Antibody Fv variants against a Mesorhizobium DUF982 domain-containing protein

Target, a DUF982 domain-containing protein from Mesorhizobium: MEGDAFRQPVFVGENGYIQKIDCVMDAIEFLEEWPVEKRGLLHAAACEACYSAYDGRKPVEAAHKAFTTWARKIGVIEDVPTAPPWMTGPKISNADLL

Starting Fv, numbered sequentially along each chain: VH: QVQLVQSGAEVKKPGASVKVSCKAFGYTFTDAYIHWVRQAPGQGLEWVGWIDPDSGETNYAQKFQGRVTMTRDTSISTAYMELSRLRSDDTAVYYCARALLEDLLRPIWGQGTMVTVSS VL: DIQMTQSPSSVSASVGDRVTIACRASESVNYDLNWYQQRPGKAPQLLIYAADDLESGVPSRFSGSGSGTDFTLTINSLQPEDFATYYCQQLSLLGSTFGGGTKLEIK

Co-folded model of the target and the binder:
């Protein structure tokens, strides 16, 4: 559990809603909720890297890189200030960050 | 630093088989699919298939289904493509290529292997 | 099998012109599309990967755009060395397919 945390959180957003991805499981959940018809090789590779990291087969840093690469290419990355530690819990909307 | 090195040119008669090798250097061989692509003289590029070196799973273009076999030997980081029952129109340069997620699936190509099928 | 339709099949243009080449996929390939340049008698060279990312050493006059099913390669200010055939390629979990190619002739 402790070993699957990202060193830097990734903030992703859709339709004005921002979600904090700060561990491998968060990334897996976001990838698995992505619409099937919009999945491609980058999505599949991000899933594989994240599953491998979750299973302890590959480094968490590899999952972070793969997820970030996918998220940036498809345009869901949000450039937001680093959240204070007390805001690292539940999903944070874009309005909550602004 | 990443490099794919293919076996040398082959001359074959119709009806024979050819097996082309592709040795990988500079990355973890099992981390990327190996694709095979060919180009007949004066023609366009034609995808033949891929192999996942980790699992050994393959997928072939329908045109080659039943005539192509792709294999690998992970102990020597080498992929193979075998094409059987060769015809004169199988004369082409055969390329292997890898695509890696870290590079946004940016492909790296081998140098190509000329296969000539003639009587 | 995903079909890749590339157009035009050939184009003649002058040095300095802007040229666009199109590829259409029969179903969505998201951003998993590459462009290649092949000069006569040479092996194909990667030009653009992931729809719009320029390969190292490729001049900035080349650009790619599009996602899903419709993709474009643009050459701004055409140069004599750009005389070549251009191919698009899609990559998917089901395999890969190339477009039929576009021959660019400089006049």
């Amino acid at each position: 559990m402790e070993g699957d945390a990202f060193r830097q959180p990734v903030f992703v957003g859709e339709n004005g809603y921002i979600q904090k991805i700060d561990c491998v499981m968060d990334a897996i959940e976001f990838l698995e909720e992505w619409p099937v018809e919009k999945r491609g090789l980058l999505h599949a590779a991000a899933c594989e890297a994240c599953y491998s990291a979750y299973d302890g087969r590959k480094p968490v840093e590899a999952a972070h890189k793969a997820f970030t690469t996918w998220a940036r290419k498809i345009g869901v990355i949000e450039d937001v200030p680093t959240a204070p530690p007390w805001m690292t819990g539940p999903k944070i909307s874009n309005a909550d960050l602004l | 630093q990443v490099q794919l090195v293919q076996s040398g040119a082959e001359v074959k008669k119709p009806g024979a088989s050819v097996k082309v090798s592709c040795k990988a250097f500079g990355y973890t061989f099992t981390d990327a699919y190996i694709h095979w692509v060919r180009q007949a003289p004066g023609q366009g590029l034609e995808w033949v298939g891929w192999i996942d070196p980790d699992s050994g799973e393959t997928n072939y273009a329908q045109k080659f289904q039943g005539r192509v076999t792709m294999t690998r030997d992970t102990s020597i980081s080498t992929a193979y493509m075998e094409l059987s029952r060769l015809r004169s129109d199988d004369t082409a340069v055969y390329y292997c290529a890898r695509a890696l997620l870290e590079d946004l699936l940016r492909p790296i190509w081998g140098q190509g292997t000329m296969v000539t099928v003639s009587s | 099998d995903i079909q890749m339709t590339q157009s035009p099949s050939s184009v003649s243009a002058s040095v300095g012109d802007r040229v666009t080449i199109a590829c259409r996929a029969s179903e969505s390939v998201n951003y998993d599309l590459n462009w290649y340049q092949q000069r006569p008698g040479k092996a194909p060279q990667l030009l653009i990967y992931a729809a719009d990312d320029l390969e190292s050493g490729v001049p900035s006059r080349f650009s790619g755009s599009g996602s899903g099913t419709d993709f474009t390669l643009t050459i701004n200010s055409l140069q004599p060395e750009d005389f070549a055939t251009y191919y698009c390629q899609q990559l998917s979990l089901l395999g890969s397919t190339f477009g039929g190619g576009t021959k660019l002739e400089i006049k």

All structures and binding outcomes here are computational predictions, and none has been measured.

1. Light-chain A50K+D52E, both in CDR-L2, scores below the starting design, which remains the running best. The edits replace a small side chain with a long, positive one and lengthen a nearby acid by one carbon. Neither the start nor the mutant is placed reliably on the target, so contacts cannot explain the drop, and the effects of the two edits cannot be separated.

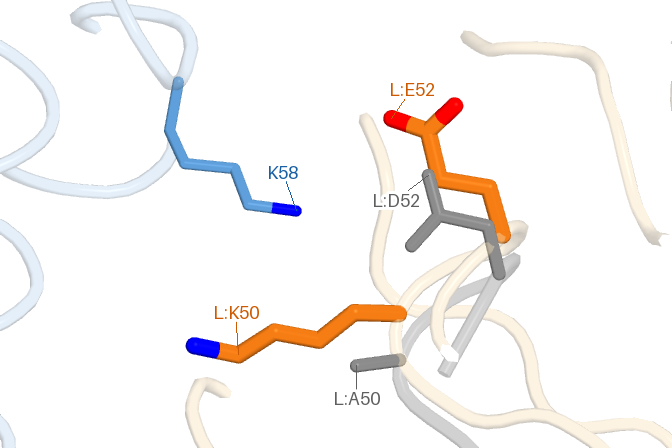
Light-chain A50K+D52E with target K58, the old binder laid onto the new pose, showing old side chains in gray, new ones in orange and the target in blue. Here and below, any dashes link polar atoms that lie close in one sampled model; the text counts only contacts that most of the models share.

2. Light-chain Y31D, in CDR-L1, is predicted to bind more weakly than the running best and is dropped. A large aromatic ring gives way to a short, charged side chain that is costly to remove from water. The position may suit nonpolar surface better than charge, but this is an inference from chemistry, since the binding geometry is uncertain before and after.

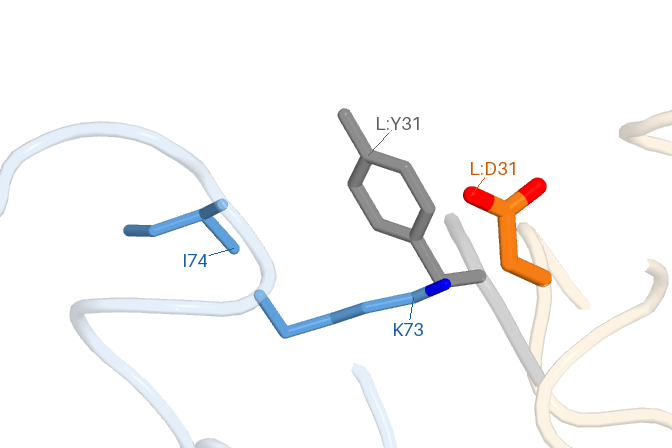
Light-chain Y31D, shown with target K73 and I74.

3. Light-chain L91I, in CDR-L3, scores about level with the running best, and leucine stays. The two residues are hydrophobic isomers that differ in where the side chain branches. Little change is reasonable for so conservative an edit, although neither model is dependable enough to say what this position touches.

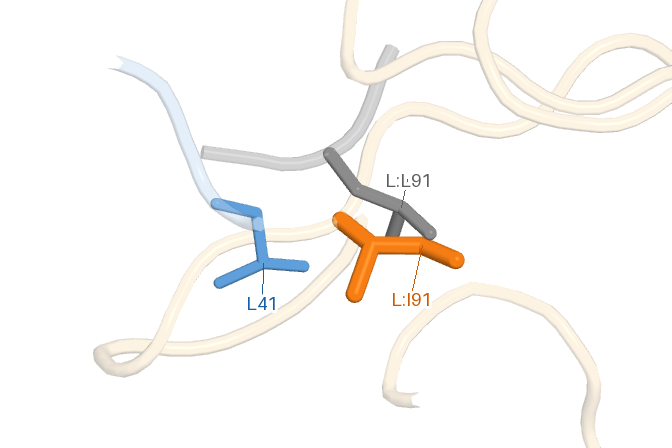
Light-chain L91I, shown with target L41.

4. The calculation disfavors light-chain D32V+A50D relative to the running best, and neither edit is kept. The mutant trades an acid in CDR-L1 for a branched hydrophobic residue and introduces an acid in CDR-L2. Net charge is unchanged, which suggests that charge placement or side-chain shape matters. Without a trustworthy complex for either design, the cause stays open.

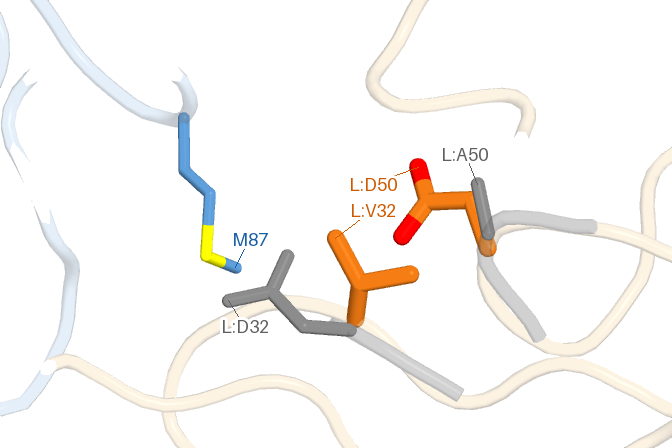
Light-chain D32V+A50D with target M87, the old binder superimposed on the new pose.

5. Light-chain D32W is inferior to the running best by the score, so the aspartate stays. Tryptophan removes the charge from this CDR-L1 position and adds a bulky ring system, and the placement on the target remains unresolved. Both mutants lacking light-chain D32 fall behind, which hints that a small polar or acidic residue is useful here, though only this one tests the position alone.

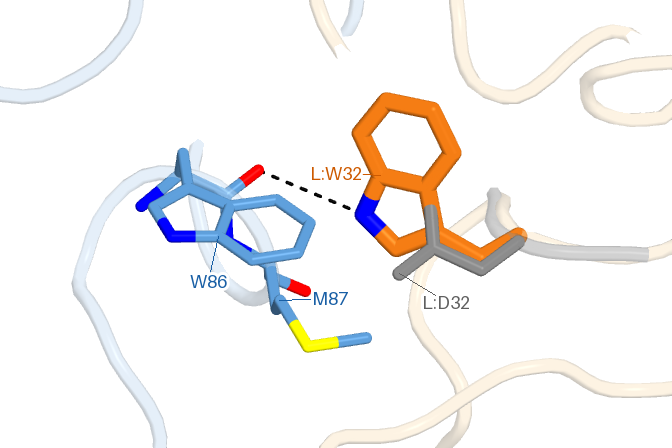
Light-chain D32W with target W86 and M87, the old binder laid onto the new pose.

6. Light-chain Y31K+D53E is expected to reduce affinity relative to the running best and is set aside. It puts a positive charge in CDR-L1 and lengthens an acid in CDR-L2, and there are no reliable contacts to interpret. Charges of both signs at light-chain position 31 now accompany a lower score, consistent with a preference for nonpolar residues, but light-chain D53E could equally account for this result.

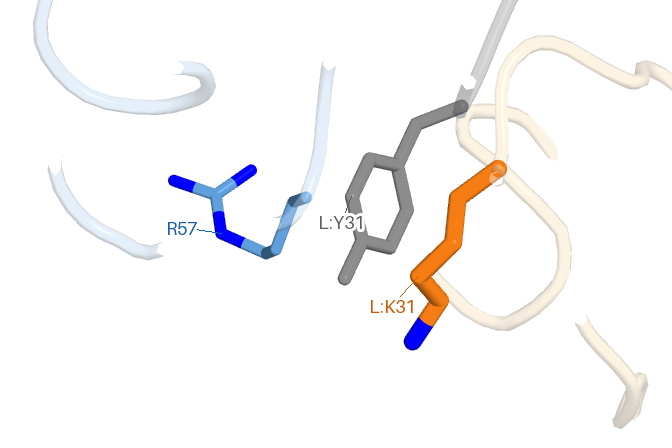
Light-chain Y31K with target R57, the old binder overlaid on the new pose.

7. Light-chain N30G, in CDR-L1, scores below the running best, and asparagine is retained. Glycine removes an amide capable of hydrogen bonding and gives the backbone more freedom. Either could be costly, but the models do not settle how either Fv sits on the target and cannot distinguish these explanations.

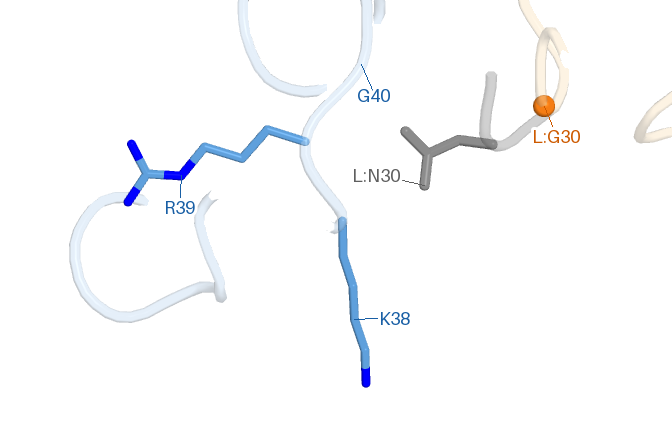
Light-chain N30G, shown with target K38, R39 and G40.

8. Light-chain G95P, in CDR-L3, is disfavored by the calculation, leaving the starting design as the running best. The most flexible residue becomes the most constrained, one that also lacks a backbone NH. The loop may need a conformation that proline cannot adopt. With both complexes uncertain, there is no contact evidence for that idea.

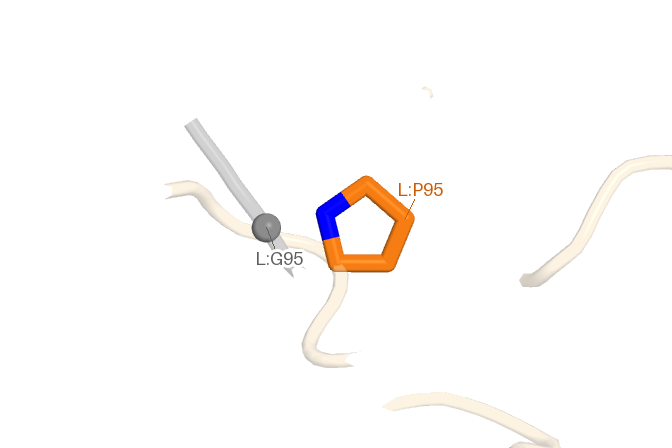
Light-chain G95P, with no target residue close enough to be drawn.

9. Heavy-chain E102D + light-chain Y31I is predicted to bind more tightly than the starting design and becomes the running best, carrying both edits forward. Where the start has no dependable placement, this mutant has one that can be interpreted. Light-chain I31, in CDR-L1, rests against target K73, whose long hydrocarbon stem is a plausible partner for an aliphatic residue. Heavy-chain D102, in CDR-H3, keeps the negative charge on a shorter side chain and only grazes target A45 and A66. The isoleucine contact is the easier one to rationalize, but neither edit is tested alone, so the gain belongs to the pair.

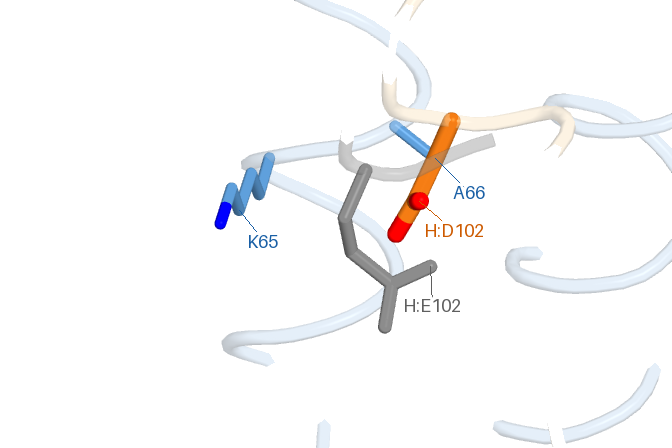
Heavy-chain E102D, shown with target K65 and A66.

10. Heavy-chain L105W, in CDR-H3, is inferior to the running best by the score and is not kept. The leucine lies against L41 in a target helix, a match of two aliphatic side chains. With tryptophan, the model no longer places the Fv with confidence. Both residues are hydrophobic, so a likely reading is that the large, rigid indole fits this space poorly.

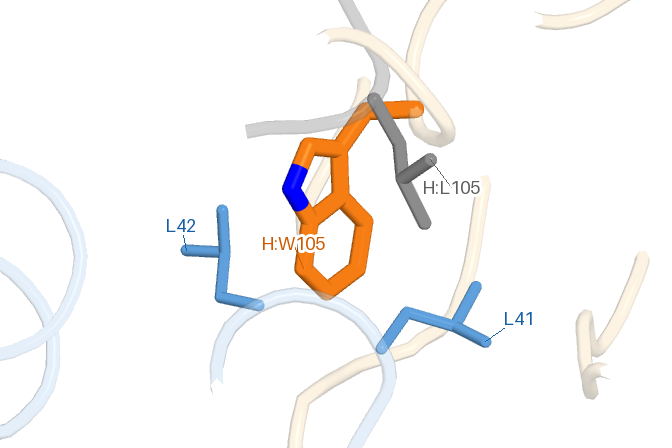
Heavy-chain L105W, shown with target L41 and L42.

11. Heavy-chain L105I + light-chain S92A scores far below the running best, and both edits are discarded. Beforehand, both positions meet target L41, heavy-chain L105 through packing and light-chain S92, in CDR-L3, only marginally. Afterward, the binding geometry is uncertain. Isoleucine branches next to the backbone and may disturb the loop or its fit, while alanine removes a hydroxyl that might support CDR-L3. Either edit, or both, could cause the large loss.

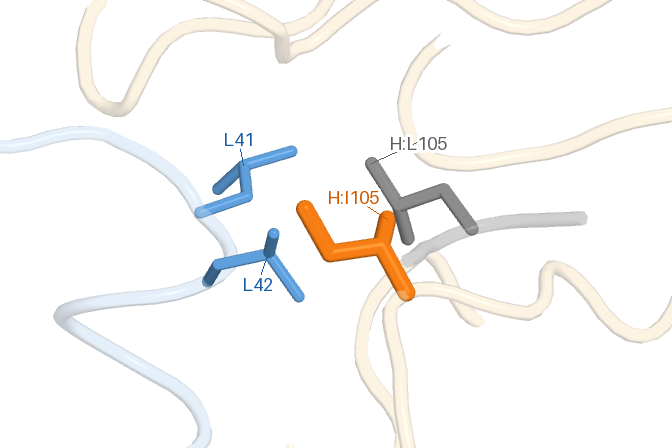
Heavy-chain L105I, shown with target L41 and L42.

12. Heavy-chain L105Q leaves predicted affinity about unchanged, and the running best keeps its leucine. Glutamine lies against target L41 just as leucine does. Both are of medium size and unbranched at the beta carbon, whereas tryptophan is much larger and isoleucine is beta-branched. The series suggests that size and shape count for more here than hydrophobicity, with the caution that isoleucine comes with a second edit.

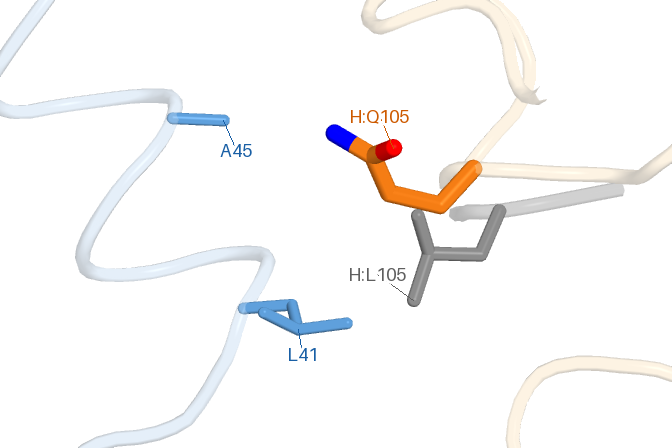
Heavy-chain L105Q, shown with target L41 and A45.

13. Light-chain N30F is superior by the score and becomes the running best. The asparagine makes a hydrogen bond to the backbone of target K38 and sits against target G40, both in a loop. Phenylalanine gives up those interactions and instead packs against target K38, while a contact between heavy-chain L104 and target L42 also disappears. A broad ring laid along a lysine can bury considerable surface, which may outweigh these losses. An exposed hydrogen bond is often worth little, because water can take its place.

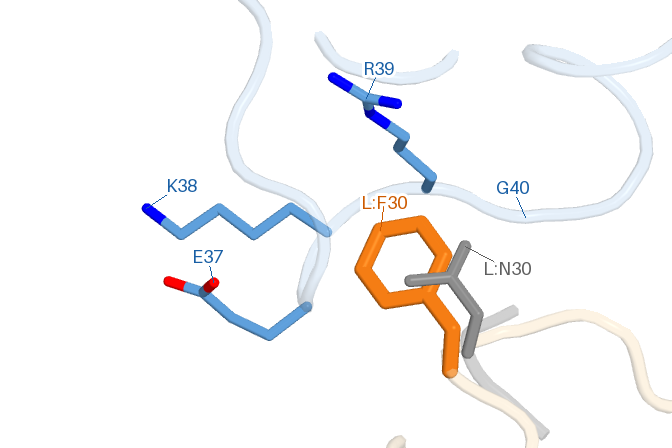
Light-chain N30F, shown with target E37, K38, R39 and G40.

14. Light-chain F30G is expected to reduce affinity greatly, so the running best retains phenylalanine. The edit removes the ring that contacts target K38, and the modelled complex becomes unreliable. Glycine has now scored below both asparagine and phenylalanine here. The position appears to need a side chain that reaches the target loop, and added flexibility in CDR-L1 may contribute to the penalty.

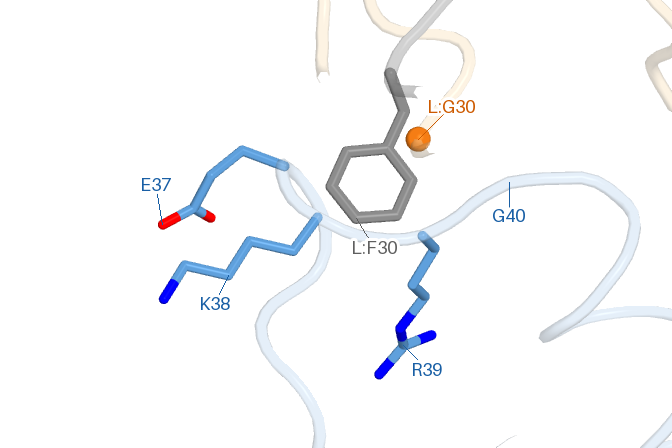
Light-chain F30G, shown with target E37, K38, R39 and G40.

15. Heavy-chain L101K, in CDR-H3, is favored by the calculation over the running best and is kept. Leucine and lysine both pack against E48 on a target helix. Lysine preserves a hydrocarbon stretch while bringing a positive charge near the acid, so electrostatic complementarity is a plausible reason, although the model shows no salt bridge between them. Contacts also appear elsewhere, with heavy-chain D102 meeting target A49 and light-chain F30 reaching target G40. Part of the gain may therefore come from a shift in how the whole Fv sits.

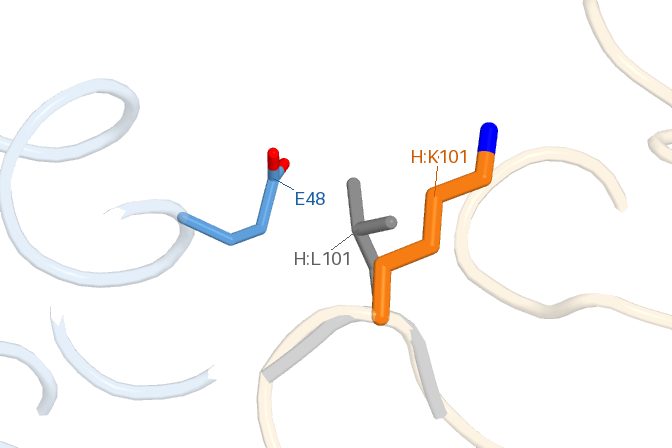
Heavy-chain L101K with target E48, the old binder superimposed on the new pose.

The best design overall is mutant 15, which carries heavy-chain L101K+E102D and light-chain N30F+Y31I. It scores far above the start, and its interface is predicted with moderate confidence.

Its sequence: VH: QVQLVQSGAEVKKPGASVKVSCKAFGYTFTDAYIHWVRQAPGQGLEWVGWIDPDSGETNYAQKFQGRVTMTRDTSISTAYMELSRLRSDDTAVYYCARALKDDLLRPIWGQGTMVTVSS VL: DIQMTQSPSSVSASVGDRVTIACRASESVFIDLNWYQQRPGKAPQLLIYAADDLESGVPSRFSGSGSGTDFTLTINSLQPEDFATYYCQQLSLLGSTFGGGTKLEIK

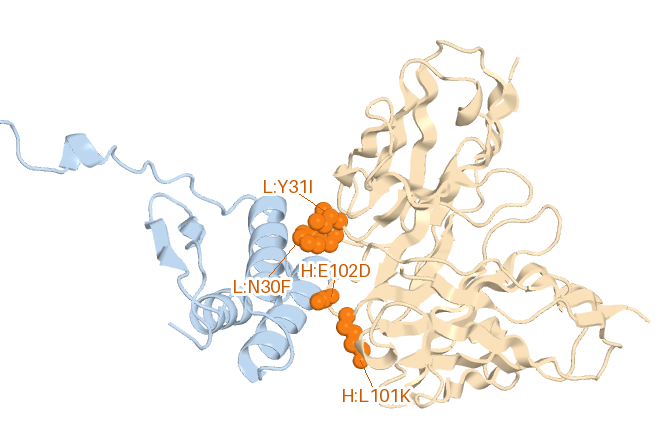
The whole final complex, with the target in pale blue, the binder in pale orange, and the side chains of heavy-chain L101K+E102D and light-chain N30F+Y31I as orange spheres.

Against this target, the predictions favor a binder that surrounds a hydrophobic patch and complements the charges near it. Target L41 is the center, contacted by heavy-chain L104 and L105 and light-chain D32 and L93. Heavy-chain L105 also reaches target L42, and its position suits a medium-sized side chain such as leucine or glutamine. Aspartate is preferred at light-chain position 32, where it lies against target G40 and hydrogen-bonds to the backbone of target L41. Next to it, the calculation favors an aromatic ring at light-chain position 30, covering target K38 and G40.

Target K73 is a second focus. Light-chain I31 and D53 pack against it, light-chain D52 and D53 form salt bridges with it, and light-chain A50 adds a backbone hydrogen bond, suggesting that this lysine is best met by aliphatic surface and acids. Heavy-chain D31 forms another salt bridge, with target K58, though no mutant tests it. Lysine is favored at heavy-chain position 101, facing target E48. The short acid at heavy-chain position 102, beside target A49, is supported only jointly with light-chain I31.

The predictions argue against glycine at light-chain position 30, aspartate at 31, tryptophan at 32 and proline at 95, and against tryptophan at heavy-chain position 105. They also disfavor the light-chain pairs A50K+D52E, D32V+A50D and Y31K+D53E, and strongly disfavor heavy-chain L105I + light-chain S92A, without showing which edit in each pair is responsible.